Designing a nanobody against the RQC P-site tRNA stabilizing factor

The target is the RQC P-site tRNA stabilizing factor from Clostridia.

Target sequence: MRLDKFLKLSRLIKRRTVAKEACDKGMVSVNGKVAKAGDILKVGDIIEIDFGTRVIKAEVLDLKEHALKEDAEKMYRLI

Starting nanobody, numbered sequentially along the chain: QVQLQESGGGSVQAGGSLKLSCAASGRPISRYSVGWFRQAPGQDREFVATIFRGGGTRYADSVKGRFTISRDNAKNTGYLQMNSLKPEDTAVYYCAADDVELPLEMEDYDYWGQGTQVTVSS

Computed backbone of the complex, before any changes:
Amino acid sequence: MRLDKFLKLSRLIKRRTVAKEACDKGMVSVNGKVAKAGDILKVGDIIEIDFGTRVIKAEVLDLKEHALKEDAEKMYRLI
Amino acid sequence: QVQLQESGGGSVQAGGSLKLSCAASGRPISRYSVGWFRQAPGQDREFVATIFRGGGTRYADSVKGRFTISRDNAKNTGYLQMNSLKPEDTAVYYCAADDVELPLEMEDYDYWGQGTQVTVSS
Repeated sequence: MRLDKFLKLSRLIKRRTVAKEACDKGMVSVNGKVAKAGDILKVGDIIEIDFGTRVIKAEVLDLKEHALKEDAEKMYRLI
Repeated sequence: QVQLQESGGGSVQAGGSLKLSCAASGRPISRYSVGWFRQAPGQDREFVATIFRGGGTRYADSVKGRFTISRDNAKNTGYLQMNSLKPEDTAVYYCAADDVELPLEMEDYDYWGQGTQVTVSS
């Protein structure tokens, strides 16, 4: 699954265009390396999002597409 | 769906302080990122501050060091402490909420209060 699609489906970021822009600005890292919007995620990957006063760390748990909004929180675990 | 009600607005002289409240109902505020926005007459609504549901805060440069966003999940209420107020801070202040982890733009917020007037006189 592409990083930008995951960020949207997991509801870490609201819109895919905003997720892509965050990646383009260097705000998002995967496994300690600045990531591109099109990078392919694996279960167990560590995503970091730096948006100023805090870095969010999330472990990828599930890469299956979900139809329901409440399933989005099951896609990751905050560290 | 969450409903939001602002309070604590009013008139104050420059250099003064106000504390705004954003009372949530219908759902726990802990499920949401909370933002404050403001709109002066004849201006576009602008970002003031966000407290993210997962933790962390973000401020507009114009209020950084003077305003503090917070929340009390037990009281189901968000807050904006406004210190060292200036006439330029005069606006209607809106609280907003969204259950996405990082609402980064105004359009990312689905739920809005009705606004509270803040007037800062010189």

All structures and binding effects described here come from computation, and none is an experimental observation.

Q: What happens when the binder's CDR3 is changed at one position, leucine 104 to tyrosine?

A: The mutation is predicted to be neutral. Leu104 rests against the target's Val18. Tyrosine keeps that contact, reaches the target's Phe51 and forms a hydrogen bond with its Lys25, yet these additions bring no clear gain. The starting nanobody remains the best design so far.

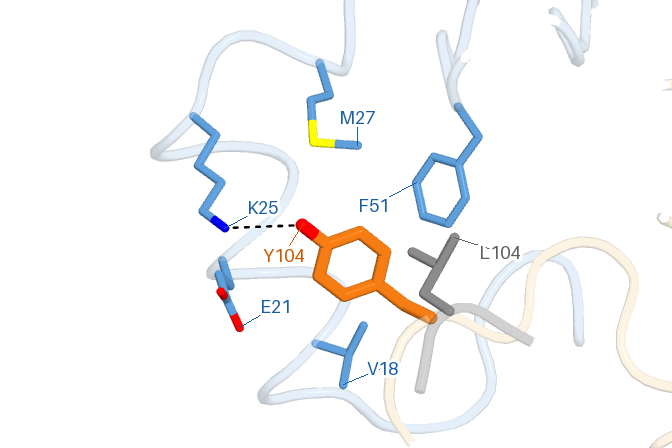
Leucine 104 to tyrosine beside target Val18, Lys25 and Phe51, with the old side chain gray, the new one orange and target residues blue. The close-ups each come from a single predicted structure, whose polar contacts are dashed; the text counts only contacts that most of the models share.

Q: How does the binder fare with glycine 55 to aspartate in CDR2 and valine 100 to isoleucine in CDR3?

A: The pair is predicted to be strongly deleterious and is dropped. Gly55 only grazes the target's Arg54, whereas Val100 nestles against the target's Arg11, Ile13 and Lys14. The mutant has no reliably modelled position on the target. Added bulk at either site could be responsible, and this trial cannot separate them.

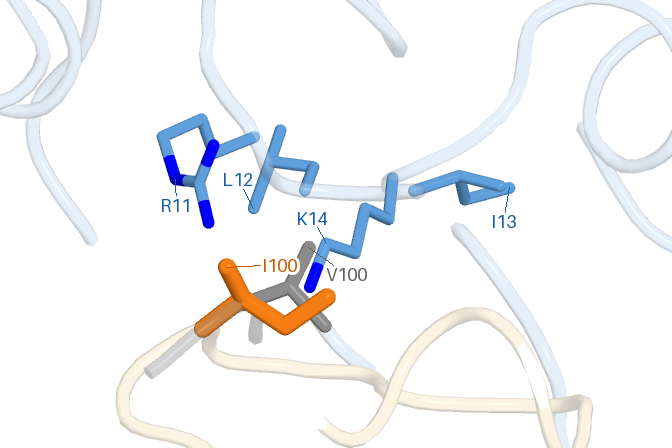
Valine 100 to isoleucine, with target Arg11, Leu12, Ile13 and Lys14.

Q: What is the effect of aspartate 98 to tryptophan in the binder's CDR3?

A: A strongly deleterious effect is predicted, so Asp98 stays. Its carboxylate forms salt bridges with the target's Arg11 and Lys14, and it also packs against Lys14. Tryptophan is large and uncharged and cannot make those bridges, which may be why no dependable complex emerges.

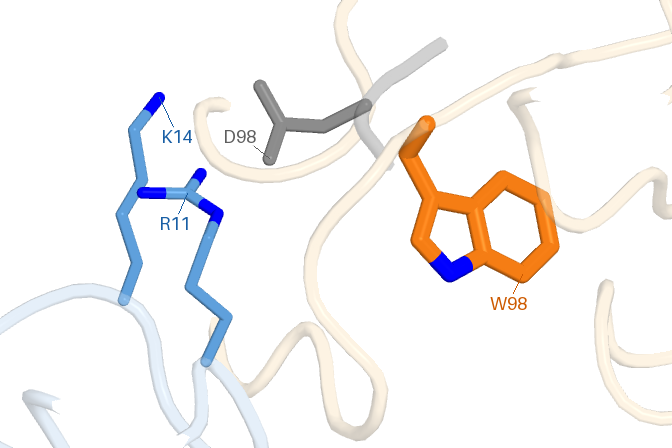
Aspartate 98 to tryptophan, with target Arg11 and Lys14.

Q: And the same mutation at the next binder position, aspartate 99 to tryptophan?

A: This too is predicted to be strongly deleterious and is discarded. Asp99 pairs with two positive target residues, Arg11 and Lys69. With tryptophan, the binder's placement becomes uncertain. Losing both salt bridges is a plausible cause, although the size of the ring could also matter.

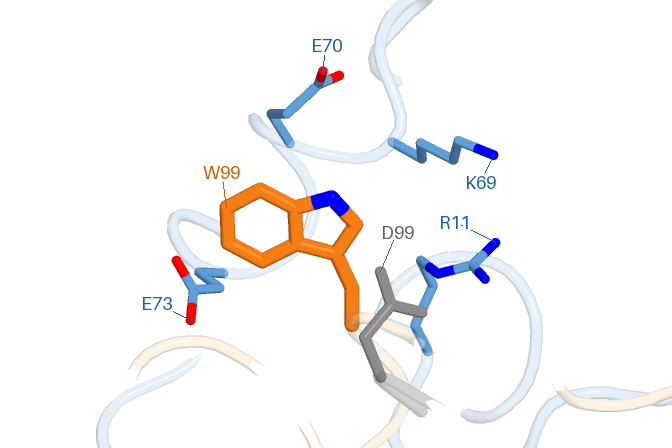
Aspartate 99 to tryptophan, with target Arg11, Lys69, Glu70 and Glu73.

Q: What does aspartate 98 to leucine do to the binder?

A: Leucine is predicted to be strongly deleterious here and is not kept. It is much closer to aspartate in size than tryptophan is, yet again no trustworthy complex is found. Taken together, the two mutations suggest that the target's Arg11 and Lys14 need a negative partner at this position.

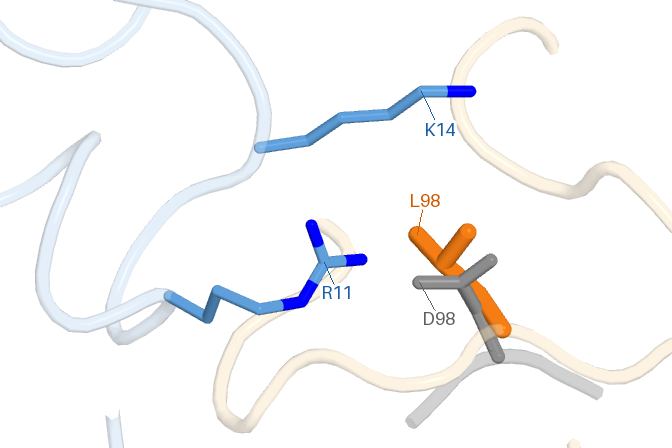
Aspartate 98 to leucine, with target Arg11 and Lys14.

Q: Further along the binder's CDR3, what follows from aspartate 110 to tyrosine?

A: The predicted result is strongly deleterious, and the starting design stands. Asp110 makes a salt bridge with the target's Lys14, which tyrosine cannot reproduce, and the mutant finds no convincing fit. Lys14 seems to need this aspartate even with the binder's Asp98 still present.

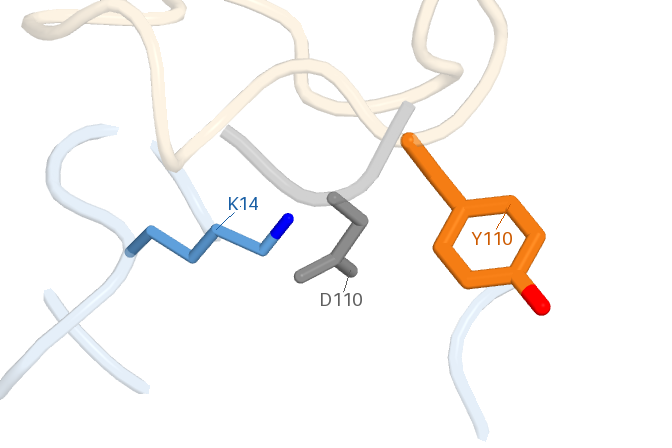
Aspartate 110 to tyrosine, with target Lys14.

Q: How does glutamate 101 to leucine, also in the binder's CDR3, turn out?

A: It is predicted to be beneficial, giving a new best design so far. Both residues make a backbone-to-backbone hydrogen bond with the target's Arg11 and pack against its Leu12. Unlike the aspartates tested, Glu101 has no salt bridge to lose, and a nonpolar side chain probably suits Leu12 better. Elsewhere, the binder's Glu107 gains a salt bridge with the target's Arg15.

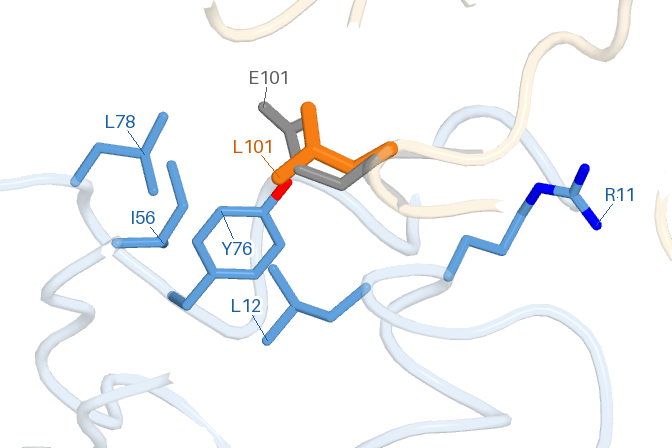
Glutamate 101 to leucine, with target Arg11, Leu12, Ile56, Tyr76 and Leu78.

Q: With Leu101 in place, what comes of phenylalanine 52 to arginine in the binder's CDR2?

A: Arginine is predicted to be strongly deleterious, so Phe52 is retained. The phenylalanine ring lies against the target's Phe51. The mutant cannot be placed with confidence, perhaps because a flexible, charged side chain is a poor substitute in an aromatic contact.

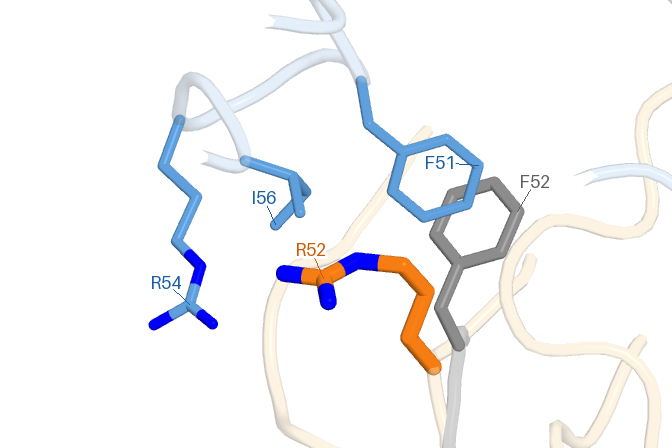
Phenylalanine 52 to arginine, with target Phe51, Arg54 and Ile56.

Q: What if the binder takes glycine 56 to alanine in CDR2 together with valine 100 to leucine?

A: Together they are predicted to be strongly deleterious, and neither is kept. Gly56 brushes the target's Phe51, Thr53 and Arg54, while Val100 sits against the target's Arg11, Ile13 and Lys14. No reliable arrangement is found afterward. As in the earlier pair, a glycine and Val100 change together, so the cause stays ambiguous.

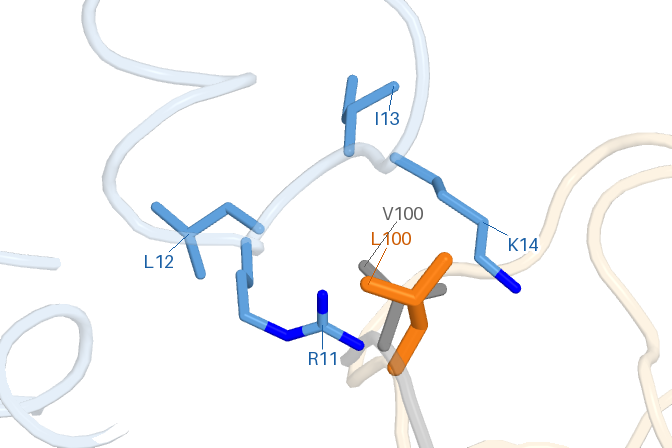
Valine 100 to leucine, with target Arg11, Leu12, Ile13 and Lys14.

Q: How do aspartate 98 to glycine and leucine 104 to phenylalanine affect the binder?

A: This combination is predicted to be strongly deleterious and is set aside. Beforehand, Asp98 bridges to the target's Lys14 and Leu104 touches the target's Val18; afterward, the complex is too uncertain to describe. The single mutations at 98 make the lost carboxylate the likelier cause, but phenylalanine is not tested alone.

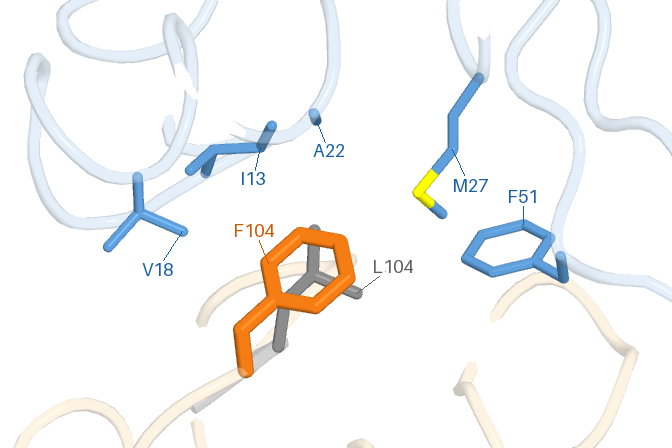
Leucine 104 to phenylalanine, with target Ile13, Val18, Ala22, Met27 and Phe51.

Q: What is the outcome of glycine 54 to histidine in the binder's CDR2?

A: Histidine is predicted to be beneficial and joins Leu101 in the best design so far. Gly54 forms a hydrogen bond through its backbone with the target's Arg54, whereas His54 makes only glancing contact with that residue. The contacts do not explain the gain.

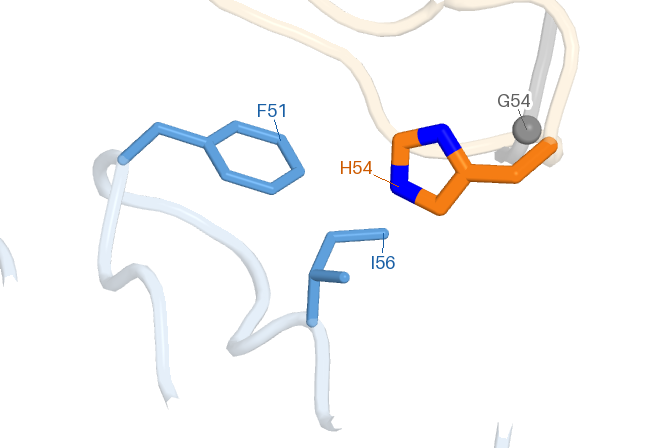
Glycine 54 to histidine, with target Phe51 and Ile56.

Q: What happens with arginine 53 to tyrosine in the binder's CDR2, plus valine 100 to alanine?

A: The prediction is strongly deleterious, and both are rejected. Tyrosine cannot make Arg53's salt bridge with the target's Glu73, and alanine offers less surface than Val100 to the target's Arg11, Ile13 and Lys14. Either loss could account for the lack of a credible complex.

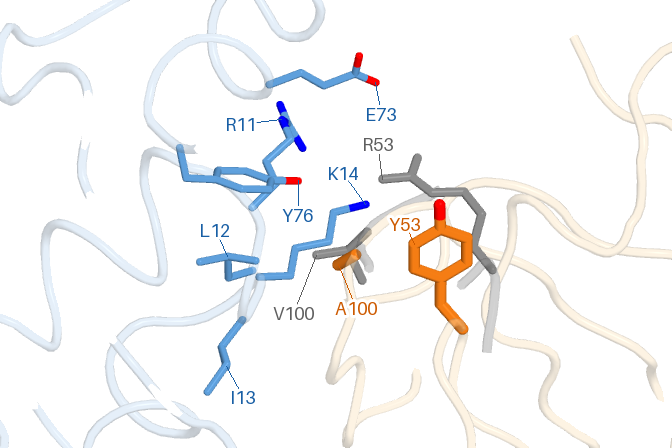
Valine 100 to alanine and arginine 53 to tyrosine, with target Arg11, Ile13, Lys14 and Glu73.

Q: How does the binder respond to leucine 102 to serine and aspartate 110 to arginine, both in CDR3?

A: These mutations are predicted to be strongly deleterious as a pair and are not adopted. Leu102 packs against the target's Ile49 and Phe51 and shares a backbone hydrogen bond with its Leu12, while Asp110 pairs with the target's Lys14. The mutant has no dependable placement. Serine removes nonpolar bulk and arginine reverses a complementary charge, so both are plausible causes.

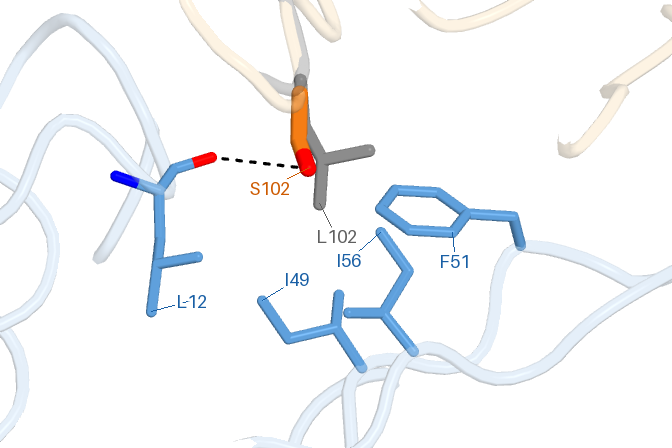
Leucine 102 to serine, with target Leu12, Ile49, Phe51 and Ile56.

Q: What does leucine 101 to histidine do in the binder?

A: It is predicted to be deleterious, so Leu101 stays. Histidine keeps the backbone bond to the target's Arg11 and the contact with its Leu12, and adds a hydrogen bond to its Tyr76. The binder's Leu102 and Glu105 also gain contacts with the target's Ile13 and Arg15, respectively. These additions do not explain the decline, but leucine outperforming both glutamate and histidine suggests a preference for nonpolar side chains.

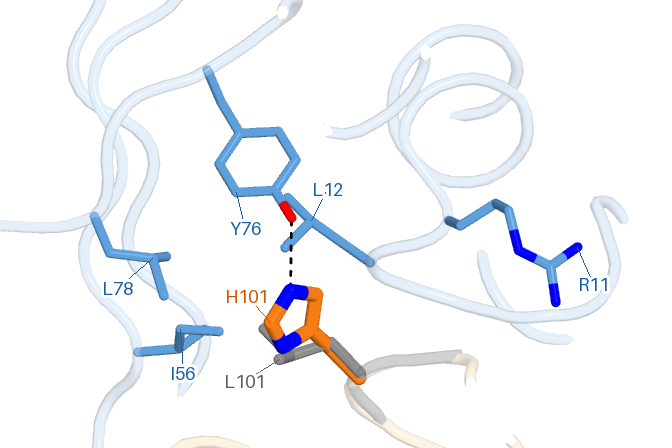
Leucine 101 to histidine, with target Arg11, Leu12, Ile56, Tyr76 and Leu78.

Q: What does leucine 104 to tyrosine do in a binder that now carries His54 and Leu101?

A: This time the mutation is predicted to be beneficial, and it enters the best design so far. The side chain trades the target's Val18 for its Phe51, an aromatic partner. The binder's Arg58 now touches the target's Gly52, and the binder's Glu105 leaves Val18 and forms a salt bridge with the target's Arg15. Since the same mutation is neutral in the starting design, its value appears to depend on the surrounding sequence.

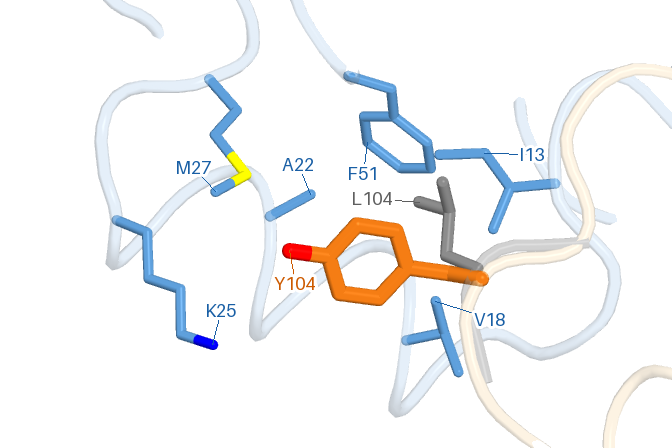
Leucine 104 to tyrosine, with target Val18, Lys25, Met27 and Phe51.

Q: What is the effect of leucine 101 to methionine with glutamate 105 to arginine, both in the binder's CDR3?

A: The pair is predicted to be beneficial, and both are carried forward. Met101 keeps the contacts with the target's Arg11 and Leu12 and exchanges the target's Leu78 for its Ile56. Glu105 pairs with the target's Arg15 but lies near the like-charged target Glu21; Arg105 instead forms a salt bridge with Glu21 and packs against the target's Val18. Relieving that repulsion may help, though neither mutation is tested alone.

Elsewhere, the binder's His54 packs against the target's Arg54 and bonds to its backbone, and the binder's Tyr104 gains a hydrogen bond to the target's Lys25. The binder's Arg58 loses its contact with the target's Gly52.

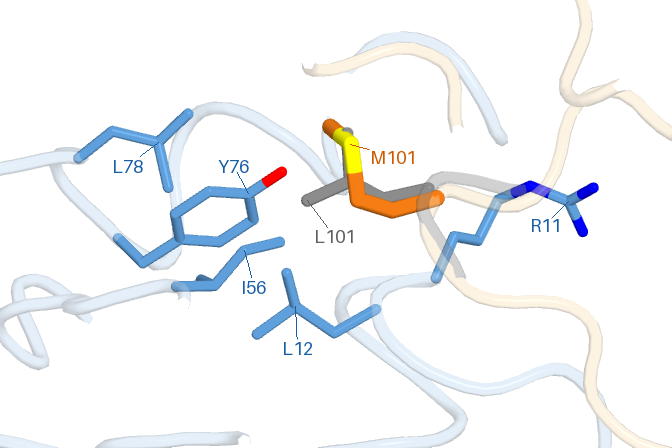
Leucine 101 to methionine, with target Arg11, Leu12, Ile56, Tyr76 and Leu78.

Q: How does tyrosine 104 to histidine compare in this binder?

A: Histidine is predicted to be deleterious, so tyrosine is retained. Tyr104 now spans the target's Val18, Met27 and Phe51 and hydrogen-bonds to its Lys25. The smaller ring keeps only Val18 and Phe51, and the binder's Arg105 also loses touch with Val18. Tyrosine's longer reach probably matters in this setting.

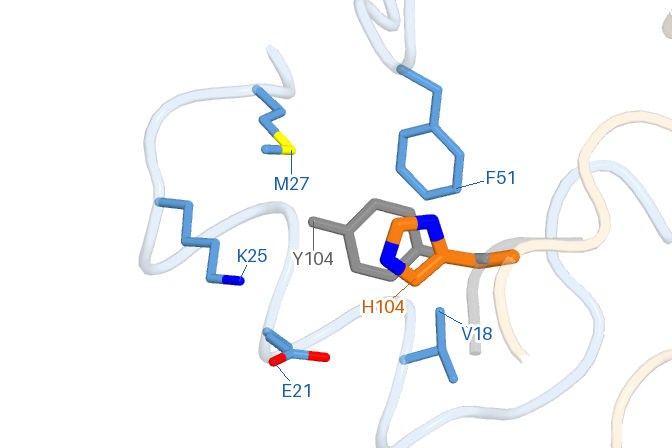
Tyrosine 104 to histidine, with target Val18, Lys25, Met27 and Phe51.

Q: What about leucine 102 to isoleucine in the binder?

A: A deleterious effect is predicted, and Leu102 stays. Both isomers contact the target's Ile49, Phe51 and Ile56 and bond to the backbone of its Leu12. However, the binder's His54 loses its hydrogen bond to the backbone of the target's Arg54. Branching closer to the main chain may subtly alter how the binder sits.

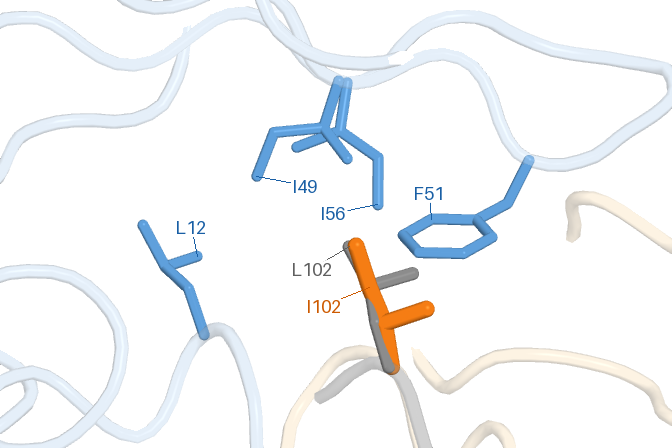
Leucine 102 to isoleucine, with target Leu12, Ile49, Phe51 and Ile56.

Q: How does the binder fare with phenylalanine 52 to tryptophan?

A: Tryptophan is predicted to be neutral, leaving the best design so far unchanged. It keeps the contact with the target's Phe51 and adds the target's Gly52, but the binder's Tyr104 loses its contacts with the target's Val18 and Lys25. Gains and losses may cancel. Unlike arginine, another aromatic residue appears to be tolerated.

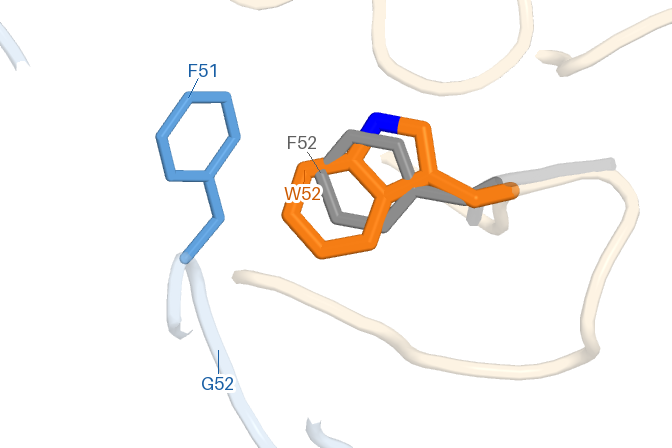
Phenylalanine 52 to tryptophan, with target Phe51 and Gly52.

The best design overall carries glycine 54 to histidine, glutamate 101 to methionine, leucine 104 to tyrosine and glutamate 105 to arginine. It is predicted to bind far better than the starting nanobody, with a confidently modelled interface.

Final sequence: QVQLQESGGGSVQAGGSLKLSCAASGRPISRYSVGWFRQAPGQDREFVATIFRHGGTRYADSVKGRFTISRDNAKNTGYLQMNSLKPEDTAVYYCAADDVMLPYRMEDYDYWGQGTQVTVSS

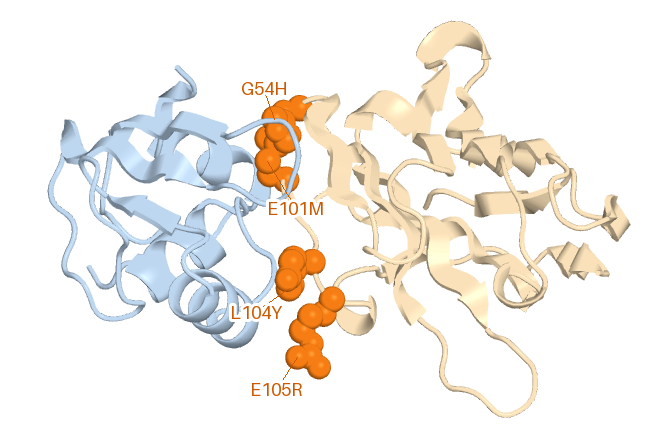
The whole final complex, with the target pale blue, the binder pale orange and side chains that differ from the start as orange spheres.

The predictions favor a binder that meets the target's Arg11, Lys14 and Lys69 with aspartates at CDR3 positions 98, 99 and 110. Every trial removing one of them is predicted to be strongly deleterious. The binder's Asp108 also pairs with the target's Arg15, while its Arg53 and Arg105 complement the target's Glu73 and Glu21, although these three positions are never tested alone.

Alongside the charges, binder positions 101 and 102 bond to the backbone of the target's Arg11 and Leu12 and cover its nonpolar Leu12, Ile49, Phe51 and Ile56. The predictions favor leucine or methionine at 101 and leucine at 102. They also favor an aromatic ring at binder position 52 against the target's Phe51, histidine at 54 beside the target's Arg54 and, with the other mutations present, tyrosine at 104 reaching the target's Val18, Lys25, Met27 and Phe51.

The predictions argue against removing the three aspartates and against arginine at 52, histidine at 101 or 104, and isoleucine at 102. The binder's Val100 is safest left in place, though the evidence against changing it comes only from paired mutations.